Target: helix-turn-helix domain-containing protein from Actinomycetes: MSHARWKTLRERKLAEGYTEPDDVTETRREIRLSMALAKAVYDRRTELGLTQADLAERAGLTQAKISRIEGSDTVPTLPLLAKLADALDATLNIALDADDTRVNFTSHHTDAA
Starting nanobody, numbered in order along the chain shown: QVQLVESGGRLVQTGGSLRLSCAASGDTFGLKVMGWFRQAPGKEREFVAAIFLRLPIIYYADSVAGRFTISRDNAKNTVALQMNSLKPEDTAIYYCAAGTELSLRLSFDYWGQGTQVTVSS

In silico complex, binder last:
């Protein structure tokens, strides 16, 4: 039950004017984020032709960790997400919508130059 | 404390491009995230884009995804916003923001004074 808390600007605007809603609202947000991340990792990994074991080796993680992420069982921490982005040769892009959160890995990587 | 100075705002025509820059100075060592917000007359301030300074993780508002690109130069503690395919609805004061929390929940502690972007038809 390791859920990282996640807060968008939209939700922070609500909190600035109101007490943050109960655990149900926070839980729904975490579920949506974990599902979006799971899909994004799966899509990018398969685009690269990698198995879960291949991705785990690249990221310095266990295959079990990759499987839990792709199964939307957990929301990775920021350091873990950075390891995944580097291993997937990509930048993690998060698109904020009023009603939803979309996540994808943009091909190749962050421009370093 | 941290000071943020935006630059690059000006008048441009619809379909044009513009690059904004934001430089951070002062006690910048603890900064983790920088980003851009905008406020059009009569509207609430809205999120545009953010980038973590040491992680390959970027956020965009859906309304600008694909048209705007945020980038960073960590050596200079600057971020830039490349704005392409500009539309009249992009007209706003653009504010730079920065924060010290390393979290998937974006949090911004410092704000610039803003730079005006006007897109004419």
């Amino acid at each position: 039950m390791s859920h990282a808390r996640w807060k968008t600007l939209r939700e922070r605007k609500l909190a600035e004017g109101y007490t943050e809603p109960d655990d149900v609202t926070e839980t729904r947000r975490e579920i949506r984020l974990s599902m979006a991340l799971a899909k994004a990792v799966y899509d990018r990994r398969t685009e690269l032709g990698l198995t879960q074991a291949d991705l785990a080796e690249r990221a310095g993680l266990t295959q079990a960790k990759i499987s839990r992420i792709e199964g939307s069982d957990t929301v990775p921490t920021l350091p873990l997400l950075a390891k995944l982005a580097d291993a997937l040769d990509a930048t993690l892009n998060i698109a904020l919508d009023a009603d939803d959160t979309r996540v994808n890995f943009t091909s190749h990587h962050t421009d370093a130059a | 404390q941290v000071q943020l100075v935006e630059s690059g705002g000006r008048l441009v025509q619809t379909g044009g491009s513009l690059r904004l820059s934001c430089a951070a100075s002062g006690d910048t060592f603890g900064l983790k995230v920088m980003g851009w917000f905008r406020q059009a007359p009569g509207k609430e301030r809205e999120f545009v884009a953010a980038i973590f300074l040491r992680l390959p993780i970027i956020y965009y508002a859906d309304s600008v995804a694909g048209r705007f690109t945020i980038s960073r130069d960590n050596a200079k503690n600057t971020v830039a916003l490349q704005m392409n395919s500009l539309k009249p609805e992009d007209t706003a004061i653009y504010y730079c923001a920065a924060g010290t929390e390393l979290s998937l929940r974006l949090s911004f502690d410092y704000w610039g004074q803003g730079t005006q972007v006007t897109v004419s038809s």

Every structure and every effect on binding described here was computed by a structure prediction model's scoring of the interface; none was measured.

## Step 1: I57Y + L104F + R105W

The first mutations were I57Y in CDR2 with L104F and R105W in CDR3. Together they were strongly disfavored by the calculation, so the starting design remained the parent. In it, the binder's I57 lay against the target's L92, L104 covered L78 and L81 on a helix, and R105 made only slight contact with E26. The model found no reliable placement for the variant, so its new contacts cannot be read. All three replacements were bulky aromatics, and they may have been too large for the space available.

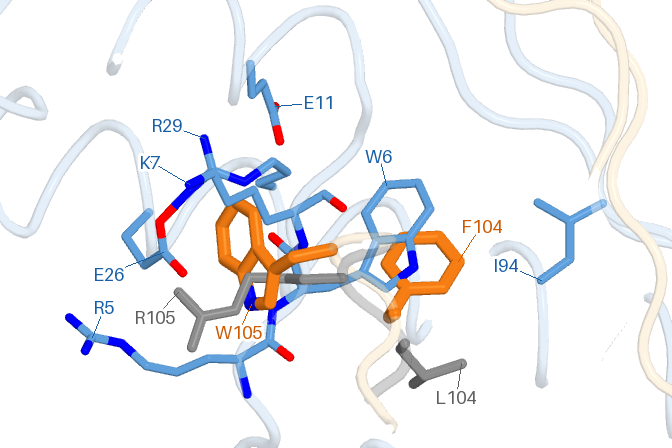
Close-up of L104F and R105W laid onto the earlier pose, with old side chains gray, new ones orange, and target residues including W6, E26 and R29 blue. Each close-up shows one of several predicted models, with close polar atoms joined by dashes; some don't hold up in repeat predictions, and the text doesn't count them.

## Step 2: I58L + R105W + F108E

Next came I58L in CDR2 with R105W and F108E in CDR3. The predicted effect was strongly negative, and the parent was unchanged. The binder's I58 touched T91 with its side chain, while its backbone hydrogen-bonded to L92 and I94 on a target strand. R105 sat lightly near E26, and F108 had no lasting contact. Without a trustworthy pose for the variant, these contacts do not show which mutation did the harm.

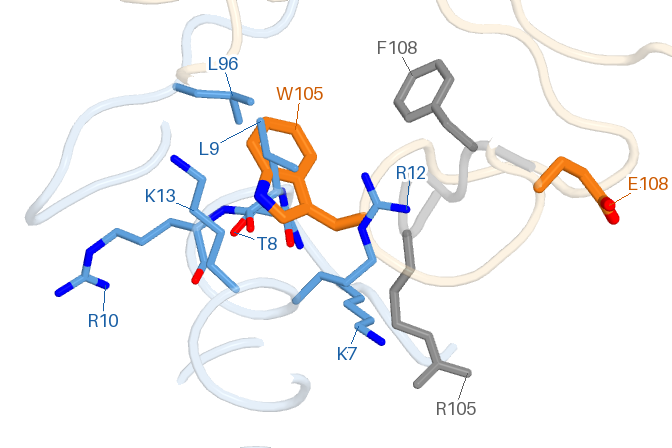
Close-up of R105W and F108E laid onto the earlier pose, with target residues K7 to K13 and L96.

## Step 3: L102M + S103Y

Two neighbors in CDR3 changed here: L102M and S103Y. The pair was predicted to bind much worse, and the parent stayed in place. L102 had rested against the target's L78, and S103 had grazed the same leucine. The model could not place the new side chains dependably. One possible reason is size: tyrosine is far larger than serine and may have crowded the loop beside L78.

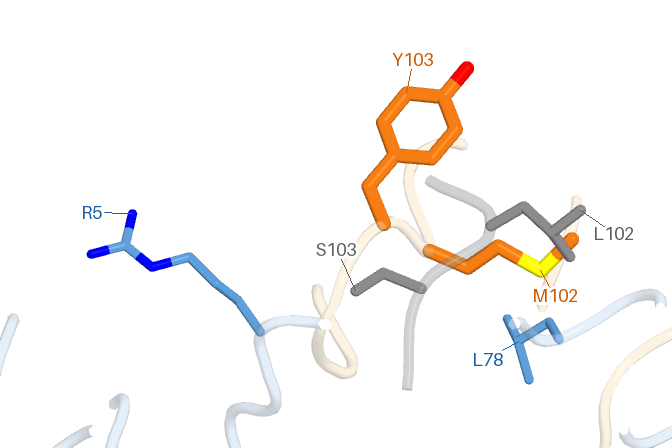
Close-up of L102M and S103Y laid onto the earlier pose, with target residues R5 and L78.

## Step 4: F52L + L102V

This step joined F52L in CDR2 to L102V in CDR3. It was predicted to weaken binding greatly, and neither mutation was kept. In the parent, F52 and L102 approached the target's L78 from two different loops. Both replacements were still hydrophobic but smaller, so they may have covered L78 less fully. That remains a guess, because the variant had no pose firm enough to inspect.

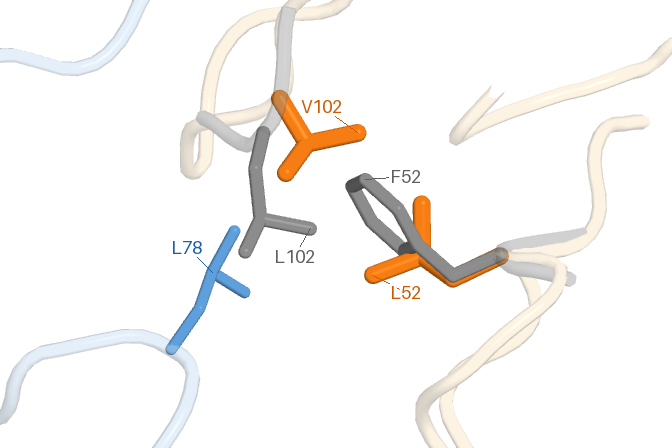
Close-up of F52L and L102V laid onto the earlier pose, with target residue L78.

## Step 5: R105G + L106I + S107G

Three consecutive CDR3 residues were altered: R105G, L106I and S107G. The calculation strongly disfavored the set, leaving the parent as before. None of the three had been a major contact: R105 lay lightly against E26, S107 against R12, and L106 touched nothing consistently. The two glycines may have made the loop too flexible to hold its shape, which would fit the model's failure to settle on an arrangement.

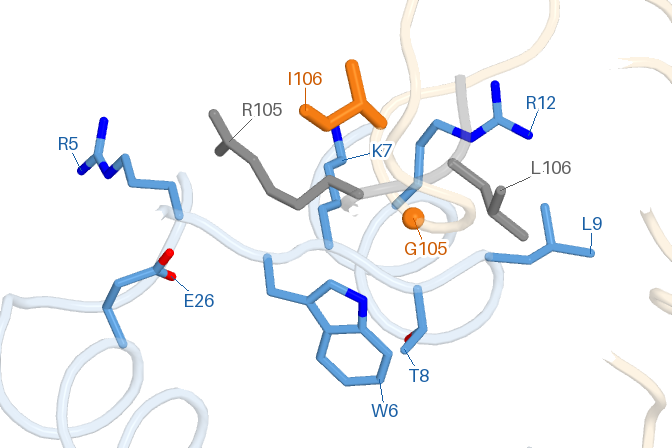
Close-up of R105G and L106I laid onto the earlier pose, with target residues including W6, R12 and E26.

## Step 6: I58L + R105Y

I58L returned, this time with R105Y. The pair was predicted to bind far worse than the parent, which was retained. I58 had combined side-chain contact with T91 and backbone hydrogen bonds to L92 and I94, while R105 had only skimmed E26. Leucine is as hydrophobic as isoleucine and much the same size, so the contacts offer no clear explanation, and the variant's own placement was too uncertain to supply one.

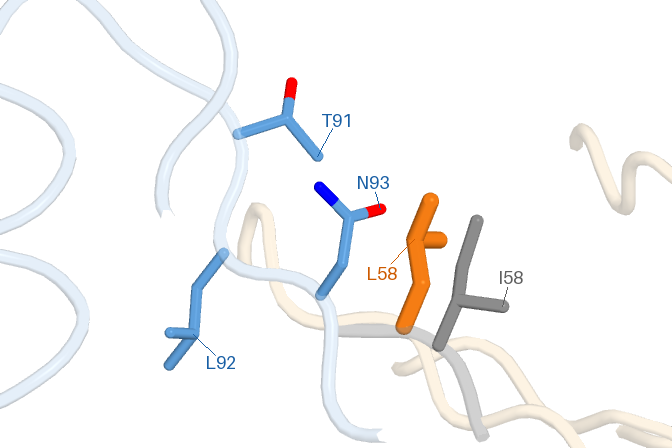
Close-up of I58L, with target residues T91, L92 and N93.

## Step 7: Y59S + L106S

Here Y59S in CDR2 was paired with L106S in CDR3. The predicted effect was negative and large, so the parent carried on. Y59 had covered the target's I94 and L96, two hydrophobic strand residues, whereas L106 had no lasting contact. Serine is small and polar, and at position 59 it probably could not replace the tyrosine's broad surface. No dependable pose emerged, and the two mutations were not tested apart.

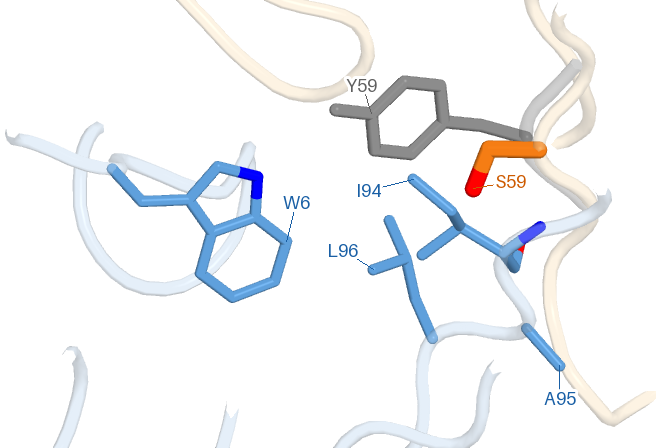
Close-up of Y59S laid onto the earlier pose, with target residues W6, I94, A95 and L96.

## Step 8: L102F + L104P + R105G

Step 8 placed L102F, L104P and R105G together in CDR3. Binding was predicted to be much weaker, and the parent did not change. The two leucines had formed the loop's hydrophobic contacts, L102 with L78 and L104 with L78 and L81. Proline restricts the backbone, so L104P may have bent the loop away from its earlier course. The model gave no firm pose, and the three effects cannot be separated.

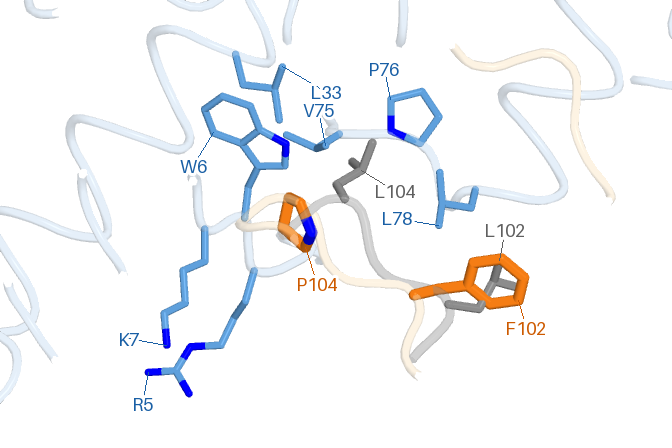
Close-up of L102F and L104P laid onto the earlier pose, with target residues including L33, P76 and L78.

## Step 9: Y59W + R105Q

The mutations were Y59W in CDR2 and R105Q in CDR3. This combination, too, was strongly disfavored by the calculation, and the parent was kept. Y59 had lain over I94 and L96, and R105 had made slight contact with E26. Tryptophan keeps the aromatic character of tyrosine but is larger, and it may not have fitted over the strand. With no settled pose, a share of the loss could equally belong to R105Q.

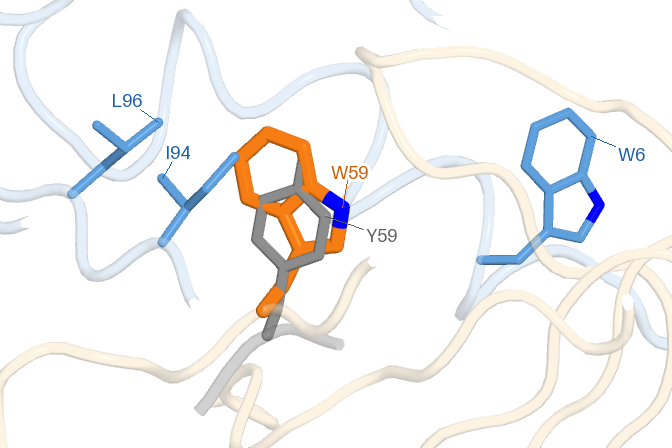
Close-up of Y59W, with target residues W6, I94 and L96.

## Step 10: S103F + F108D

In CDR3, S103F was combined with F108D. The predicted effect was strongly negative, and the starting design was still the parent. S103 had only brushed L78, and F108 had no steady partner on the target. As with S103Y, a large aromatic at position 103 may have been hard to accommodate. F108D changed the loop as well, however, and the model could not say where the altered residues would sit.

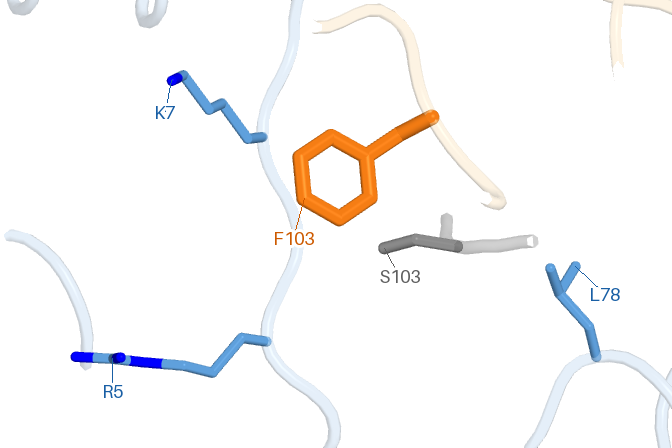
Close-up of S103F laid onto the earlier pose, with target residues R5, K7 and L78.

## Step 11: I58N + L104I

This step brought I58N in CDR2 together with L104I in CDR3. The pair was strongly favored by the calculation and became the new parent. N58 kept the backbone hydrogen bonds to L92 and I94, gave up the contact with T91, and gained a hydrogen bond to the target's N93. I104 still touched L78 but no longer L81.

The whole pose shifted: I57 reached L81, Y60 met N93 and R105 lay against E26, while L55 lost A82. A polar side chain at 58 plausibly suited the polar N93, though the gain belongs to the pair.

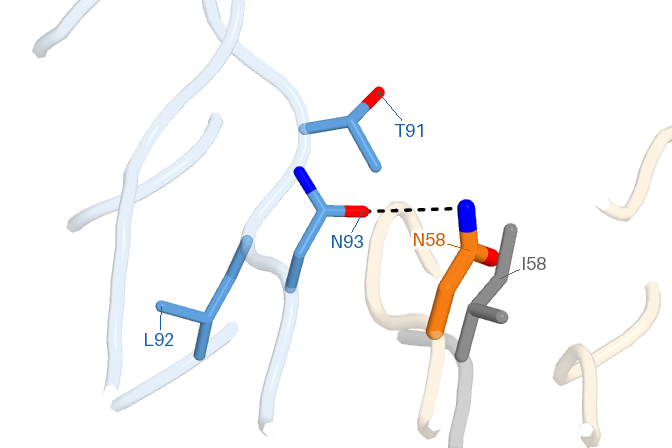
Close-up of I58N, with target residues T91, L92 and N93.

## Step 12: E101D + F108V + D109I

Against the new parent, the CDR3 mutations were E101D, F108V and D109I. They were predicted to weaken binding greatly and were not carried forward. In the shifted pose F108 lay against the target's W6, while E101 and D109 had no lasting contact. Valine is smaller and not aromatic, so it may have been a poorer partner for W6. The variant's pose was unreliable, and the other two mutations may also have contributed.

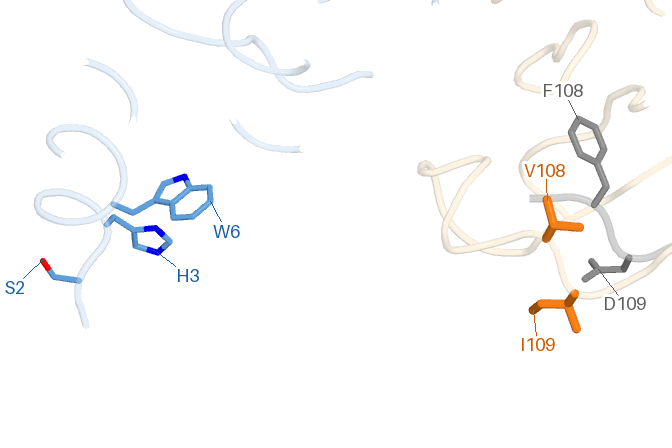
Close-up of F108V and D109I, with target residues S2, H3 and W6.

## Step 13: F29S + N58I + S107H

F29S in CDR1 and S107H in CDR3 accompanied N58I, which restored the original isoleucine. The set was predicted to bind much worse, and N58 stayed in the parent. This time the pose was readable. I58 regained T91 and kept its backbone hydrogen bonds, but the bond to N93 was gone, as was Y60's contact with N93.

Other contacts were gained: L55 with A82, I104 with L81, and a salt bridge from R105 to E30. Losing the polar match at N93 may have outweighed them, although F29S and S107H could also have played a part.

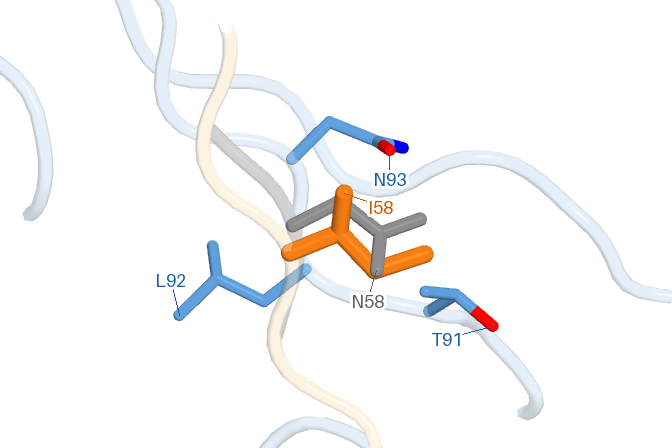
Close-up of N58I, with target residues T91, L92 and N93.

## Step 14: S103N + R105N + D109S

Three CDR3 mutations came together: S103N, R105N and D109S. The predicted effect was positive, a plain gain rather than a large one, and all three entered the parent. N105 gave up the arginine's salt bridge with E26 and formed a hydrogen bond to R29 instead. N103 still only grazed L78, and S109 touched nothing steadily.

Nearby, the unchanged I104 gained contacts with P76, T77 and L81. Removing a positive charge close to R29 may have helped, but the trio was not separated.

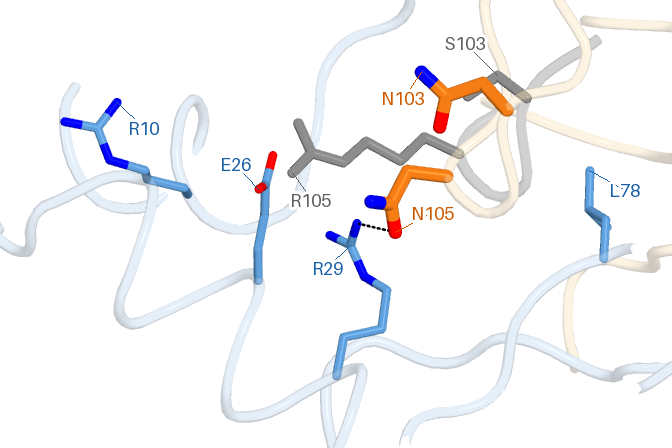
Close-up of S103N and R105N, with target residues R10, E26, R29 and L78.

## Step 15: N103S + I104M + S109D

N103S and S109D reversed two of the previous mutations, and I104M was new. The combination was strongly disfavored by the calculation, leaving the parent intact. I104 had nestled among L33, P76, T77, L78 and L81; M104 kept T77, L78 and L81 but lost L33 and P76. The flexible methionine may have filled this hydrophobic pocket less well. Residues 103 and 109 showed no meaningful change in contact, yet their share in the loss is unknown.

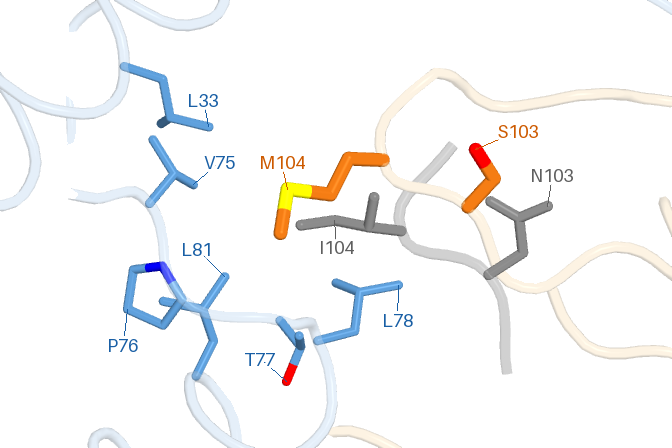
Close-up of N103S and I104M, with target residues L33, V75, P76, T77, L78 and L81.

## Step 16: L106F + S109G

L106F and S109G were the next CDR3 mutations. They were predicted to bind far worse, and the parent held. L106 had made only marginal contact with W6, and S109 had none that lasted. Phenylalanine might have been expected to suit an aromatic neighbor, but no reliable pose supported that idea. The known contacts do not explain the size of the loss.

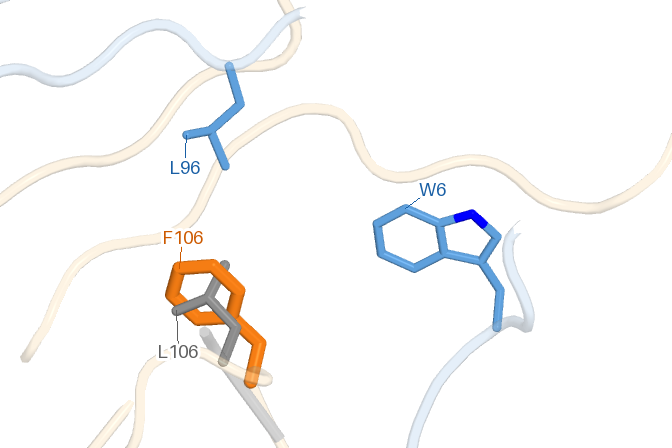
Close-up of L106F, with target residues W6 and L96.

## Step 17: I57W + Y59M

The mutations I57W and Y59M both fell in CDR2. The predicted effect was strongly negative, and the parent was left as it stood. I57 had fitted against L81 and A82, and Y59 against I94 and L96. Tryptophan is much larger than isoleucine and may have been too big beside the helix, as tyrosine may have been earlier. The variant had no dependable pose, so Y59M cannot be cleared of blame.

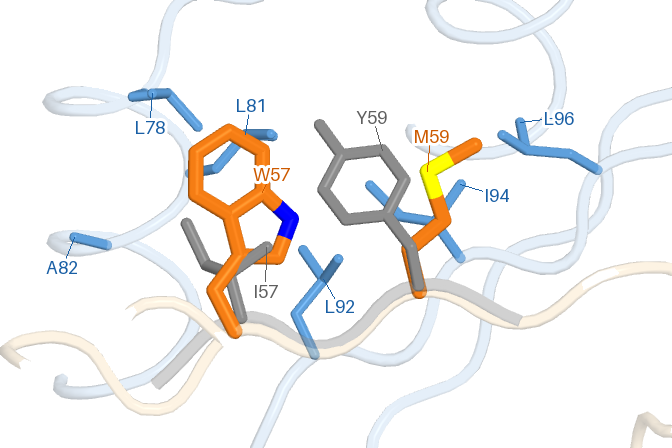
Close-up of I57W and Y59M laid onto the earlier pose, with target residues including L81, A82, I94 and L96.

The parent left after these steps, first reached in Step 14, was the best design overall and was predicted to bind far better than the start: QVQLVESGGRLVQTGGSLRLSCAASGDTFGLKVMGWFRQAPGKEREFVAAIFLRLPINYYADSVAGRFTISRDNAKNTVALQMNSLKPEDTAIYYCAAGTELNINLSFSYWGQGTQVTVSS

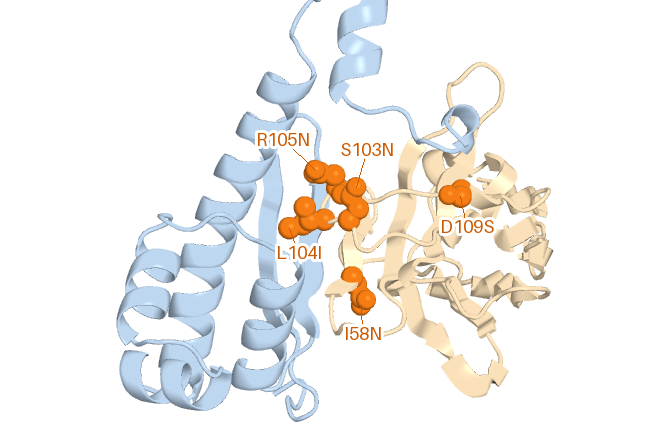
The whole final complex, with the target pale blue, the binder pale orange, and the side chains that differ from the start shown as orange spheres.

## What this target wants from a binder

The predictions favor a binder that pairs its CDR2 edge with the target strand from L92 to L96 and sets hydrophobic side chains against the neighboring helix. Backbone hydrogen bonds from positions 56, 58, 60 and 62 carry the strand pairing, and D62 adds a salt bridge to R102. At 58, asparagine was favored over isoleucine within mixed sets, and leucine did poorly in both of its trials. Y59 is best kept over I94 and L96, since serine, tryptophan and methionine all came with large predicted losses.

Against the helix, the predictions favor F52 and L102 at L78, and a compact I57 at L81 and A82. I104 suits the pocket formed by L33, P76, T77, L78 and L81; phenylalanine, proline and methionine there all belonged to disfavored sets. Near W6, F108 looks worth keeping alongside the framework residues F37 and F47.

Asparagine at 105, hydrogen-bonded to R29, was part of a favored set, whereas tryptophan, tyrosine, glycine and glutamine were not. Large aromatics at 57 and 103 are best avoided. Most of these mutations were tested in company, so each preference is a computed tendency, not a proven rule.